Scientist: An isoleucine on one of the target's helices lies beneath this nanobody's CDR2 loop. The target is an HTH arsR-type domain-containing protein from Bacteria candidate phyla, and numbering runs sequentially along each chain, not by an antibody scheme.

Target: MKCTQKSDLESISNILTIVSQPNRLQIICLLNKGELCVCKITDALDLKQNLISHHLNLLKNIGLLNTRREGKNIFYSLDKATYKIFQKNIKNIFSL

Starting nanobody: EVQLVESGGGLVQAGGSLRLSCVASGIISSNIVMAWYRQPPGNERDWVATILGTSKVYADSVKGRFTVSRDNAKNTLYLQMNSLEPEDTATYYCWDKSRQIWGQGTLVTVSS

In silico complex, binder last:
């Protein structure tokens, strides 16, 4: 008997694969405090902006990020709904 | 390249039920985060429900009344809406969060 359903295991595995990269973990950590524009994320991590944009796109494509446009700026934030699903699935796997 | 088409909206009396459908032109696998949003007249889009795999999360205002589901074989996302209230009046949008694609919307009007 498996501890969780196959489709949930596949979806959490996909999220874990993407978030396991240290730069993407650092981006997630920064966004715990609230939304940030690309420029502030770039400044905080001291990486090239095209690399930061690549990481942001990967995180967005698995559903972890929301974007909000304000004028010329794009702000990124953590998607609370996807995060709750991820937390629930992690709790189920680790019996938390 | 993936398009989303909502249907099933209409006029319904308070306390009634509707089932909305969102048909995708491409594959919606269990790894794709799908969501329902709604836009009441004159207001911004509000989040309603999100589904990933079999896991579902709902806005507090719809918990216990609305159910999101998907049929991956039919590339279709559903929203079953029960015990409808006039405050549920809105255009309902299907959202493929992974691909950042919105549907065109389907209007739901709940009369008192």
């Amino acid at each position: 008997m498996k501890c969780t359903q196959k489709s949930d295991l596949e979806s959490i595995s996909n999220i874990l694969t993407i978030v396991s990269q240290p730069n993407r973990l650092q981006i997630i950590c920064l966004l715990n405090k609230g939304e940030l524009c690309v420029c502030k994320i770039t400044d905080a991590l001291d990486l090239k902006q095209n690399l930061i944009s690549h990481h942001l796109n990967l995180l967005k494509n698995i559903g972890l990020l929301n974007t909000r446009r304000e004028g010329k700026n794009i702000f990124y934030s953590l998607d609370k709904a996807t995060y709750k699903i991820f937390q629930k699935n992690i709790k189920n796997i680790f019996s938390l | 390249e993936v398009q989303l088409v909502e249907s099933g909206g209409g006029l319904v009396q308070a306390g009634g039920s509707l089932r909305l459908s969102c048909v995708a032109s491409g594959i919606i696998s269990s790894n794709i985060v799908m969501a329902w949003y709604r836009q009441p007249p004159g207001n911004e889009r509000d989040w309603v429900a999100t589904i990933l795999g079999t896991s579902k999360v709902y806005a507090d205002s719809v918990k216990g009344r609305f159910t999101v589901s998907r049929d991956n074989a039919k590339n279709t996302l559903y929203l079953q809406m029960n015990s409808l209230e006039p405050e549920d009046t809105a255009t309902y949008y299907c959202w493929d969060k992974s691909r950042q694609i919105w549907g065109q919307g389907t209007l739901v009007t709940v009369s008192s």

Colleague: That is the target's Ile85. All the structures and binding effects here are computed, and none is measured.

Scientist: How does Gly53 to Asp in CDR2 alter recognition?

Colleague: Predicted recognition worsens sharply, and no reliable pose emerges. The glycine just grazes the target's Ser7 and Asp8, so a carboxylate may be both crowded and repelled there.

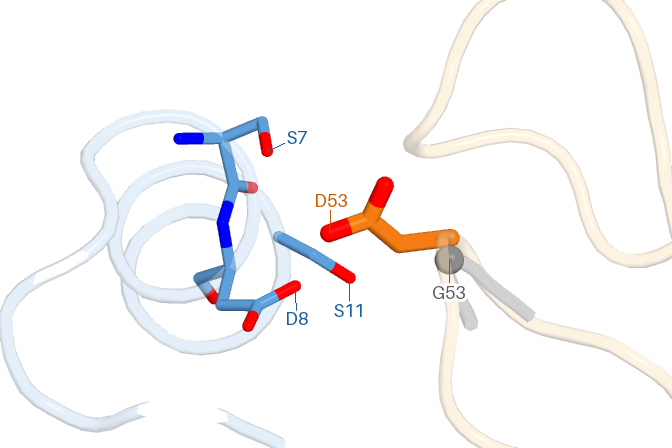
Gly53 to Asp near target Ser7, Asp8 and Ser11, with the old side chain gray, the new one orange and target residues blue. The close-ups each come from a single predicted structure, whose polar contacts are dashed; the text follows the consensus of the predictions, so the two can differ.

Scientist: Would Leu52 to Ile with Gly53 to Tyr strengthen the grip?

Colleague: No, the modelled grip is far weaker, with no dependable pose. Leu52 normally rests against the target's Ser11 and Ile85. Altered branching or the neighbouring ring could spoil that fit, but this variant cannot separate them.

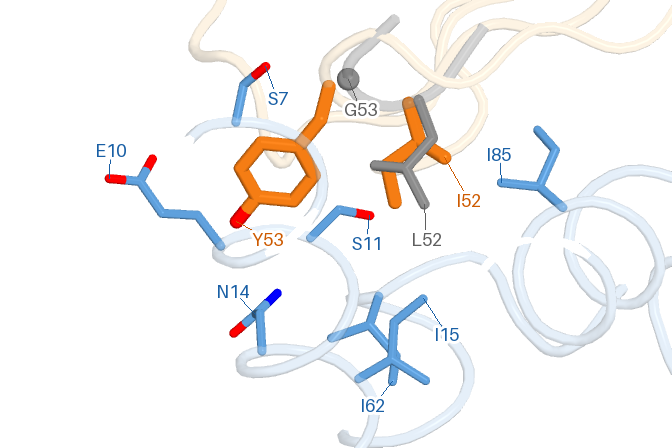
Leu52 to Ile and Gly53 to Tyr, with target Ser7, Ser11 and Ile85.

Scientist: Does Ser98 to Leu with Gln100 to Asn, in CDR3, make a better binder?

Colleague: No, it is predicted to be about the same. Leu98 trades a hydrogen bond to the target's Asn61 backbone for packing against that residue, and the shorter Asn100 loses touch with target Lys60. New CDR2 hydrogen bonds to target Asp8 and Lys88 may compensate.

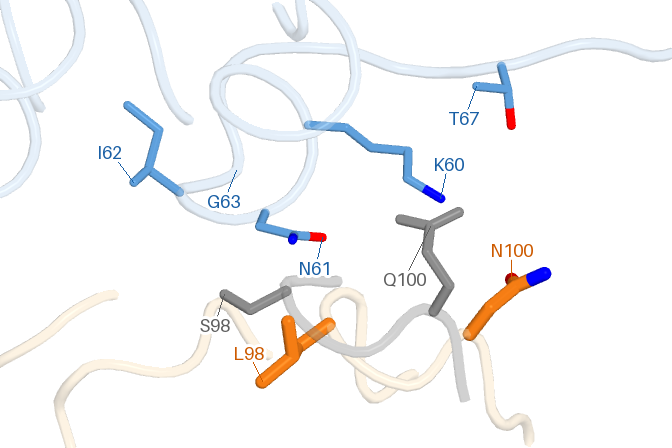
Ser98 to Leu and Gln100 to Asn, with target Lys60 and Asn61.

Scientist: Is Leu52 to Asp an improvement on the parent sequence?

Colleague: No, it is a large predicted step backward, leaving the pose uncertain. Charge probably suits the greasy surface of the target's Ile85 much less than leucine does.

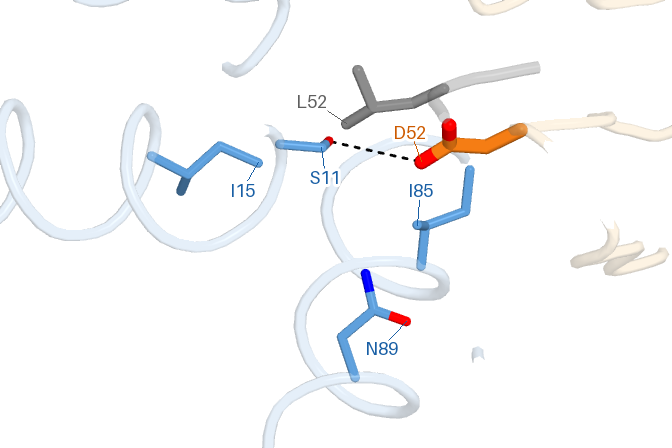
Leu52 to Asp, with target Ser11, Ile15 and Ile85.

Scientist: Weaker or stronger with Gly53 to Tyr alone?

Colleague: Much weaker in the model, again without a trustworthy pose. Both a charged and an aromatic replacement fare badly, suggesting little room beside the target's Ser7 and Asp8, or a loop shape that needs glycine.

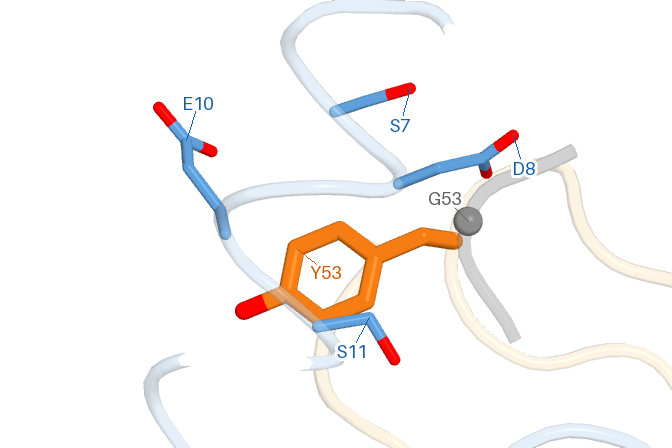
Gly53 to Tyr, with target Ser7, Asp8 and Ser11.

Scientist: Is binding lost with Val33 to Tyr in CDR1 plus Leu52 to Phe?

Colleague: Yes, predicted binding falls steeply and no pose is convincing. Val33 lies against the target's Gly63, and Leu52 against Ser11 and Ile85. Either ring might be too bulky for its place.

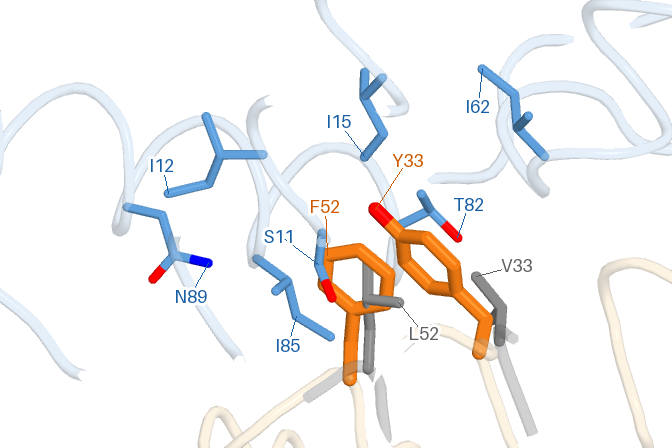
Val33 to Tyr and Leu52 to Phe, with target Ser11, Ile62 and Ile85.

Scientist: What do Asn31 to Met and Ser98 to Asp do to recognition?

Colleague: It is predicted to worsen, with no settled pose. The original residues hydrogen-bond to the target's backbone, Asn31 at Ser11 and Ser98 at Asn61. Neither new side chain is a good hydrogen-bond donor, though either substitution could be responsible.

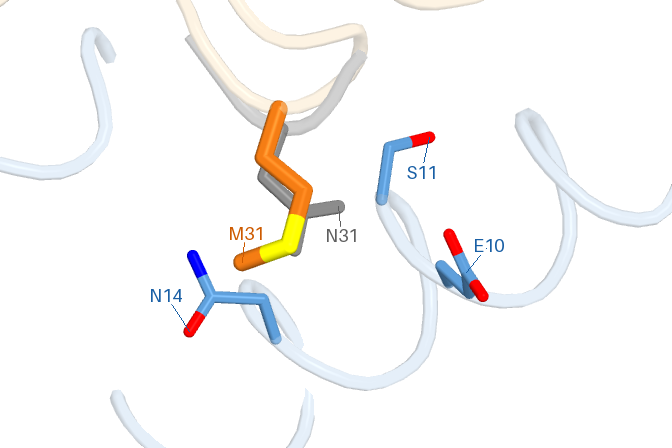
Asn31 to Met, with target Glu10, Ser11 and Asn14.

Scientist: Would Val57 to Glu in CDR2 tighten the grip?

Colleague: Yes, it strengthens predicted binding and enters the parent sequence. Glutamate keeps valine's packing on the target's Lys84 and Ile85, reaches Ala81, and forms salt bridges with Lys84 and Lys88. Its carbon stem apparently preserves the packing while its tip meets the positive charges.

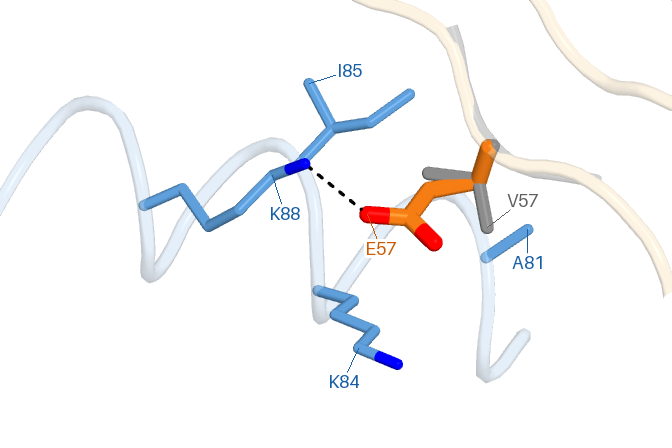
Val57 to Glu, with target Ala81, Lys84, Ile85 and Lys88.

Scientist: Does Lys97 to Pro in CDR3 make this a better binder?

Colleague: No, a worse one by prediction. Lys97 hydrogen-bonds to the target's Leu65 backbone and Asn66, and forms a salt bridge with Asp79. Proline keeps only the packing on Gly63, and the backbone bonds made by binder residues 31 and 98 also disappear. The position seems to need reach and polarity.

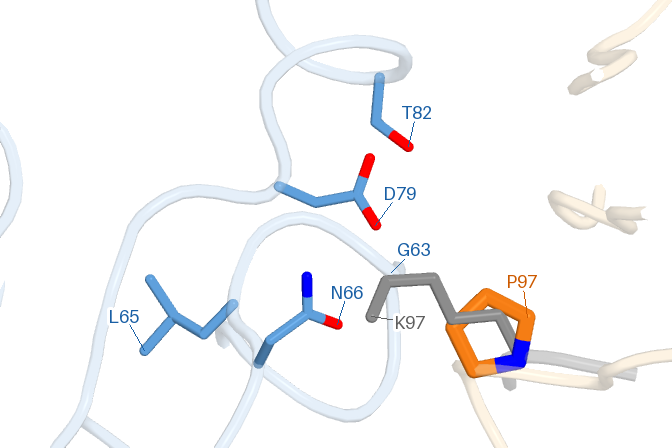
Lys97 to Pro, with target Gly63, Leu65, Asn66 and Asp79.

Scientist: Does Ser55 to Arg with Glu57 to Asp improve on the parent sequence?

Colleague: No, it is a predicted step backward. Arg55 keeps serine's contacts with the target's Ile85 and Asn89 and adds packing on Lys88, while Asp57 retains the Lys84 salt bridge but loses Lys88 and Ile85. The shorter acid could be the cause, as could arginine's charge beside a lysine.

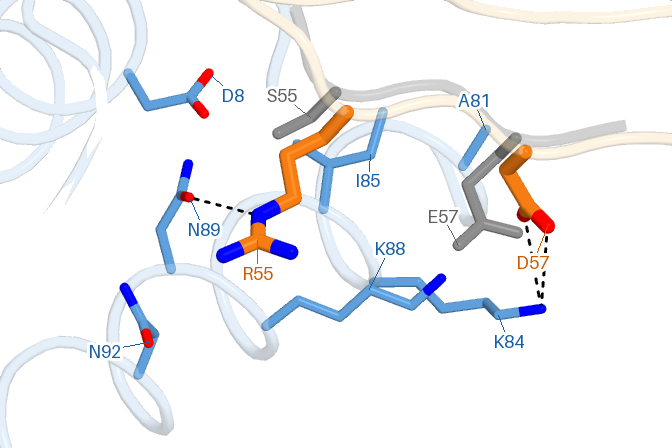
Ser55 to Arg and Glu57 to Asp, with target Lys84, Ile85, Lys88 and Asn89.

Scientist: Thr54 to Ser with Ser98 to Asn: weaker or stronger?

Colleague: Stronger in the prediction, and both are carried forward. Ser54 keeps the hydrogen bonds to target Asp8 and adds a backbone bond with Ser7. Asn98 keeps the bond to the target's Asn61 backbone and now nestles against Asn61 and Ile62. In CDR1, Ser30 gains a bond to target Glu10 and Asn31 meets Asn14. Both ends of the interface appear to fit more closely, so neither substitution takes sole credit.

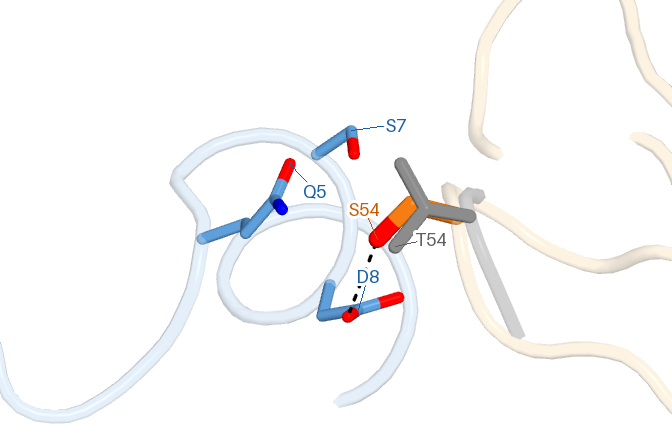
Thr54 to Ser, with target Gln5, Ser7 and Asp8.

Scientist: Does binding decline with Val33 to Leu and Ser54 back to Thr?

Colleague: Yes, heavily in the model. Leu33 presses on the target's Gly63 and Thr82, which valine only brushes in this parent sequence. Thr54 loses the Ser7 bond, and CDR1 loses its bonds to target Glu10 and Ser11. Threonine is tolerated in earlier designs, so I suspect leucine's bulk contributes, but it is not isolated.

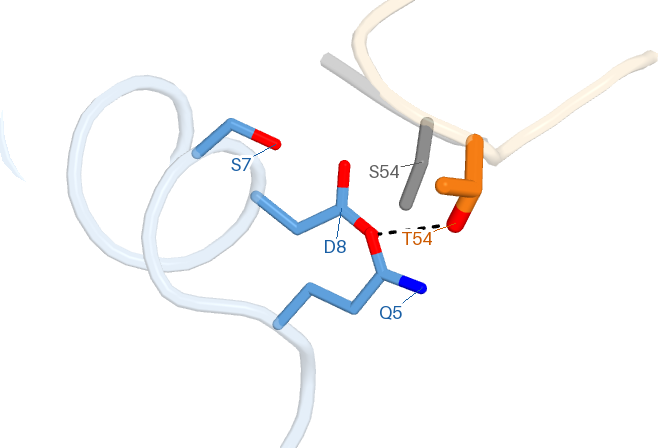
Ser54 to Thr, with target Gln5, Ser7 and Asp8.

Scientist: How do Val33 to Thr and Thr50 to Val, in CDR2, affect recognition?

Colleague: Computed recognition is far worse. Local contacts hardly explain it, since residue 33 still only skims the target and residue 50 still rests on its Ala81. Farther away, Lys97 and Asn98 lose their bonds to the target's backbone, perhaps because the swapped polarity shifts the loops.

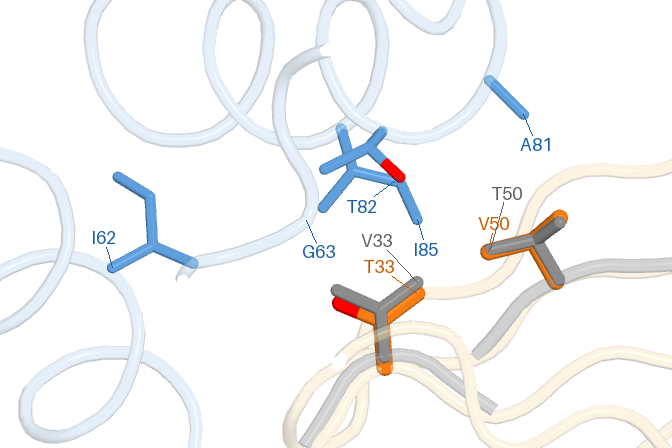
Val33 to Thr and Thr50 to Val, with target Ile62, Ala81 and Thr82.

Scientist: Would Asn31 to His strengthen the hold?

Colleague: No, predicted binding stays roughly where it is, and the parent sequence keeps asparagine. Histidine still lies against the target's Asn14 but drops the bond to the Ser11 backbone, which therefore looks dispensable.

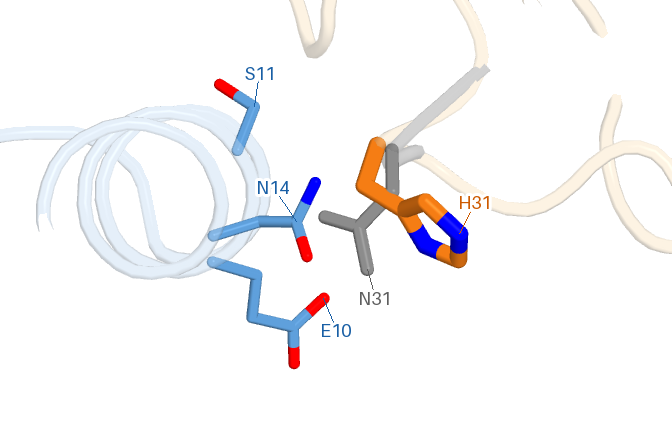
Asn31 to His, with target Glu10, Ser11 and Asn14.

Scientist: Do Ser30 to Asn and Lys97 to Gln make a better binder?

Colleague: Yes, the prediction says so, and both join the parent sequence. Asn30 repeats serine's contacts with the target's Ser7 and Glu10. Gln97 gives up the Asp79 salt bridge, keeps the bonds to Leu65 and Asn66, and adds one to the Gly63 backbone. An amide can both donate and accept hydrogen bonds, which may suit this strand edge, although the gain belongs to the pair.

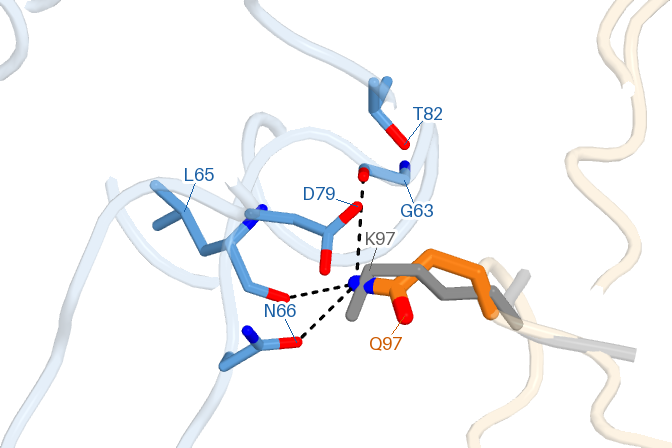
Lys97 to Gln, with target Gly63, Leu65, Asn66 and Asp79.

Scientist: On this parent sequence, is Ser55 to Arg with Glu57 to Asp an improvement?

Colleague: No, it is a large predicted setback, now without a reliable pose. Here Ser55 hydrogen-bonds to the target's Asp8 as well as Asn89, so replacing it may cost more than before, and Glu57's reach to Lys88 is again at stake.

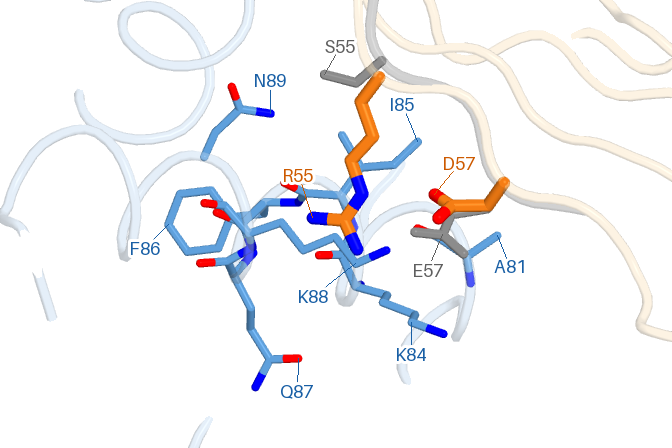
Ser55 to Arg and Glu57 to Asp laid onto the earlier design's pose, with target Lys84, Ile85, Lys88 and Asn89.

Scientist: Is the binder weaker or stronger with Thr50 to Tyr?

Colleague: Far weaker, as modelled. Tyrosine keeps the contact with the target's Ala81 and adds a hydrogen bond to Asp79, but the binder's Ser55 leaves Ile85. The ring may wedge CDR2 away, outweighing the new bond.

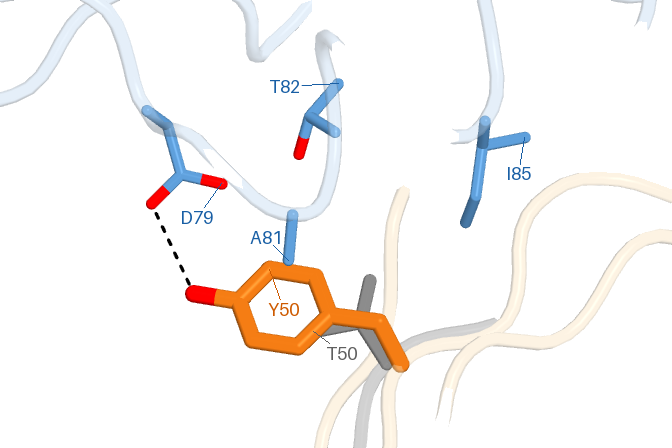
Thr50 to Tyr, with target Asp79, Ala81 and Ile85.

Scientist: Which design comes out best overall?

Colleague: The one carrying Ser30 to Asn, Thr54 to Ser, Val57 to Glu, Lys97 to Gln and Ser98 to Asn. Its predicted binding is far better than the starting nanobody's, and its modelled interface is confident.

Final nanobody: EVQLVESGGGLVQAGGSLRLSCVASGIISNNIVMAWYRQPPGNERDWVATILGSSKEYADSVKGRFTVSRDNAKNTLYLQMNSLEPEDTATYYCWDQNRQIWGQGTLVTVSS

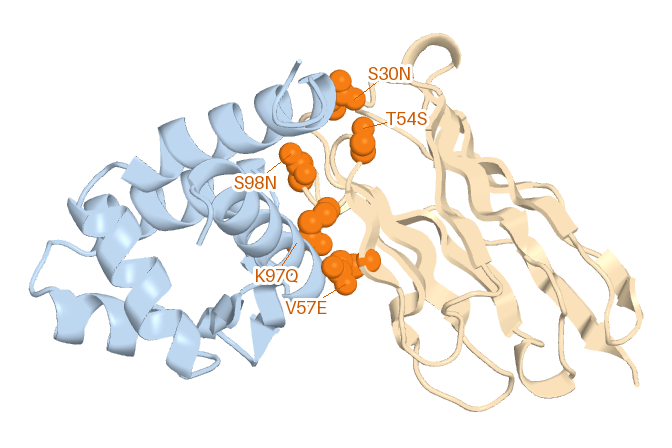
The final complex, with the target pale blue, the binder pale orange and side chains that differ from the start as orange spheres.

Scientist: So what does this target want from a binder?

Colleague: The predictions favor a compact CDR2, with Leu52 on the target's Ile85, glycine at 53, and serines at 54 and 55 bonding around target Ser7, Asp8 and Asn89. Glutamate at 57, long enough to reach target Lys84 and Lys88, is the one gain shown in isolation. In CDR3 they favor amides at 97 and 98, facing the target's backbone from Asn61 to Leu65. In CDR1, a polar residue at 30 meets target Glu10, and 31 accepts asparagine or histidine. Val33 and Thr50 are best retained. The predictions argue against charge at 52, aspartate or tyrosine at 53, tyrosine at 50, proline at 97, and pairing Arg55 with Asp57.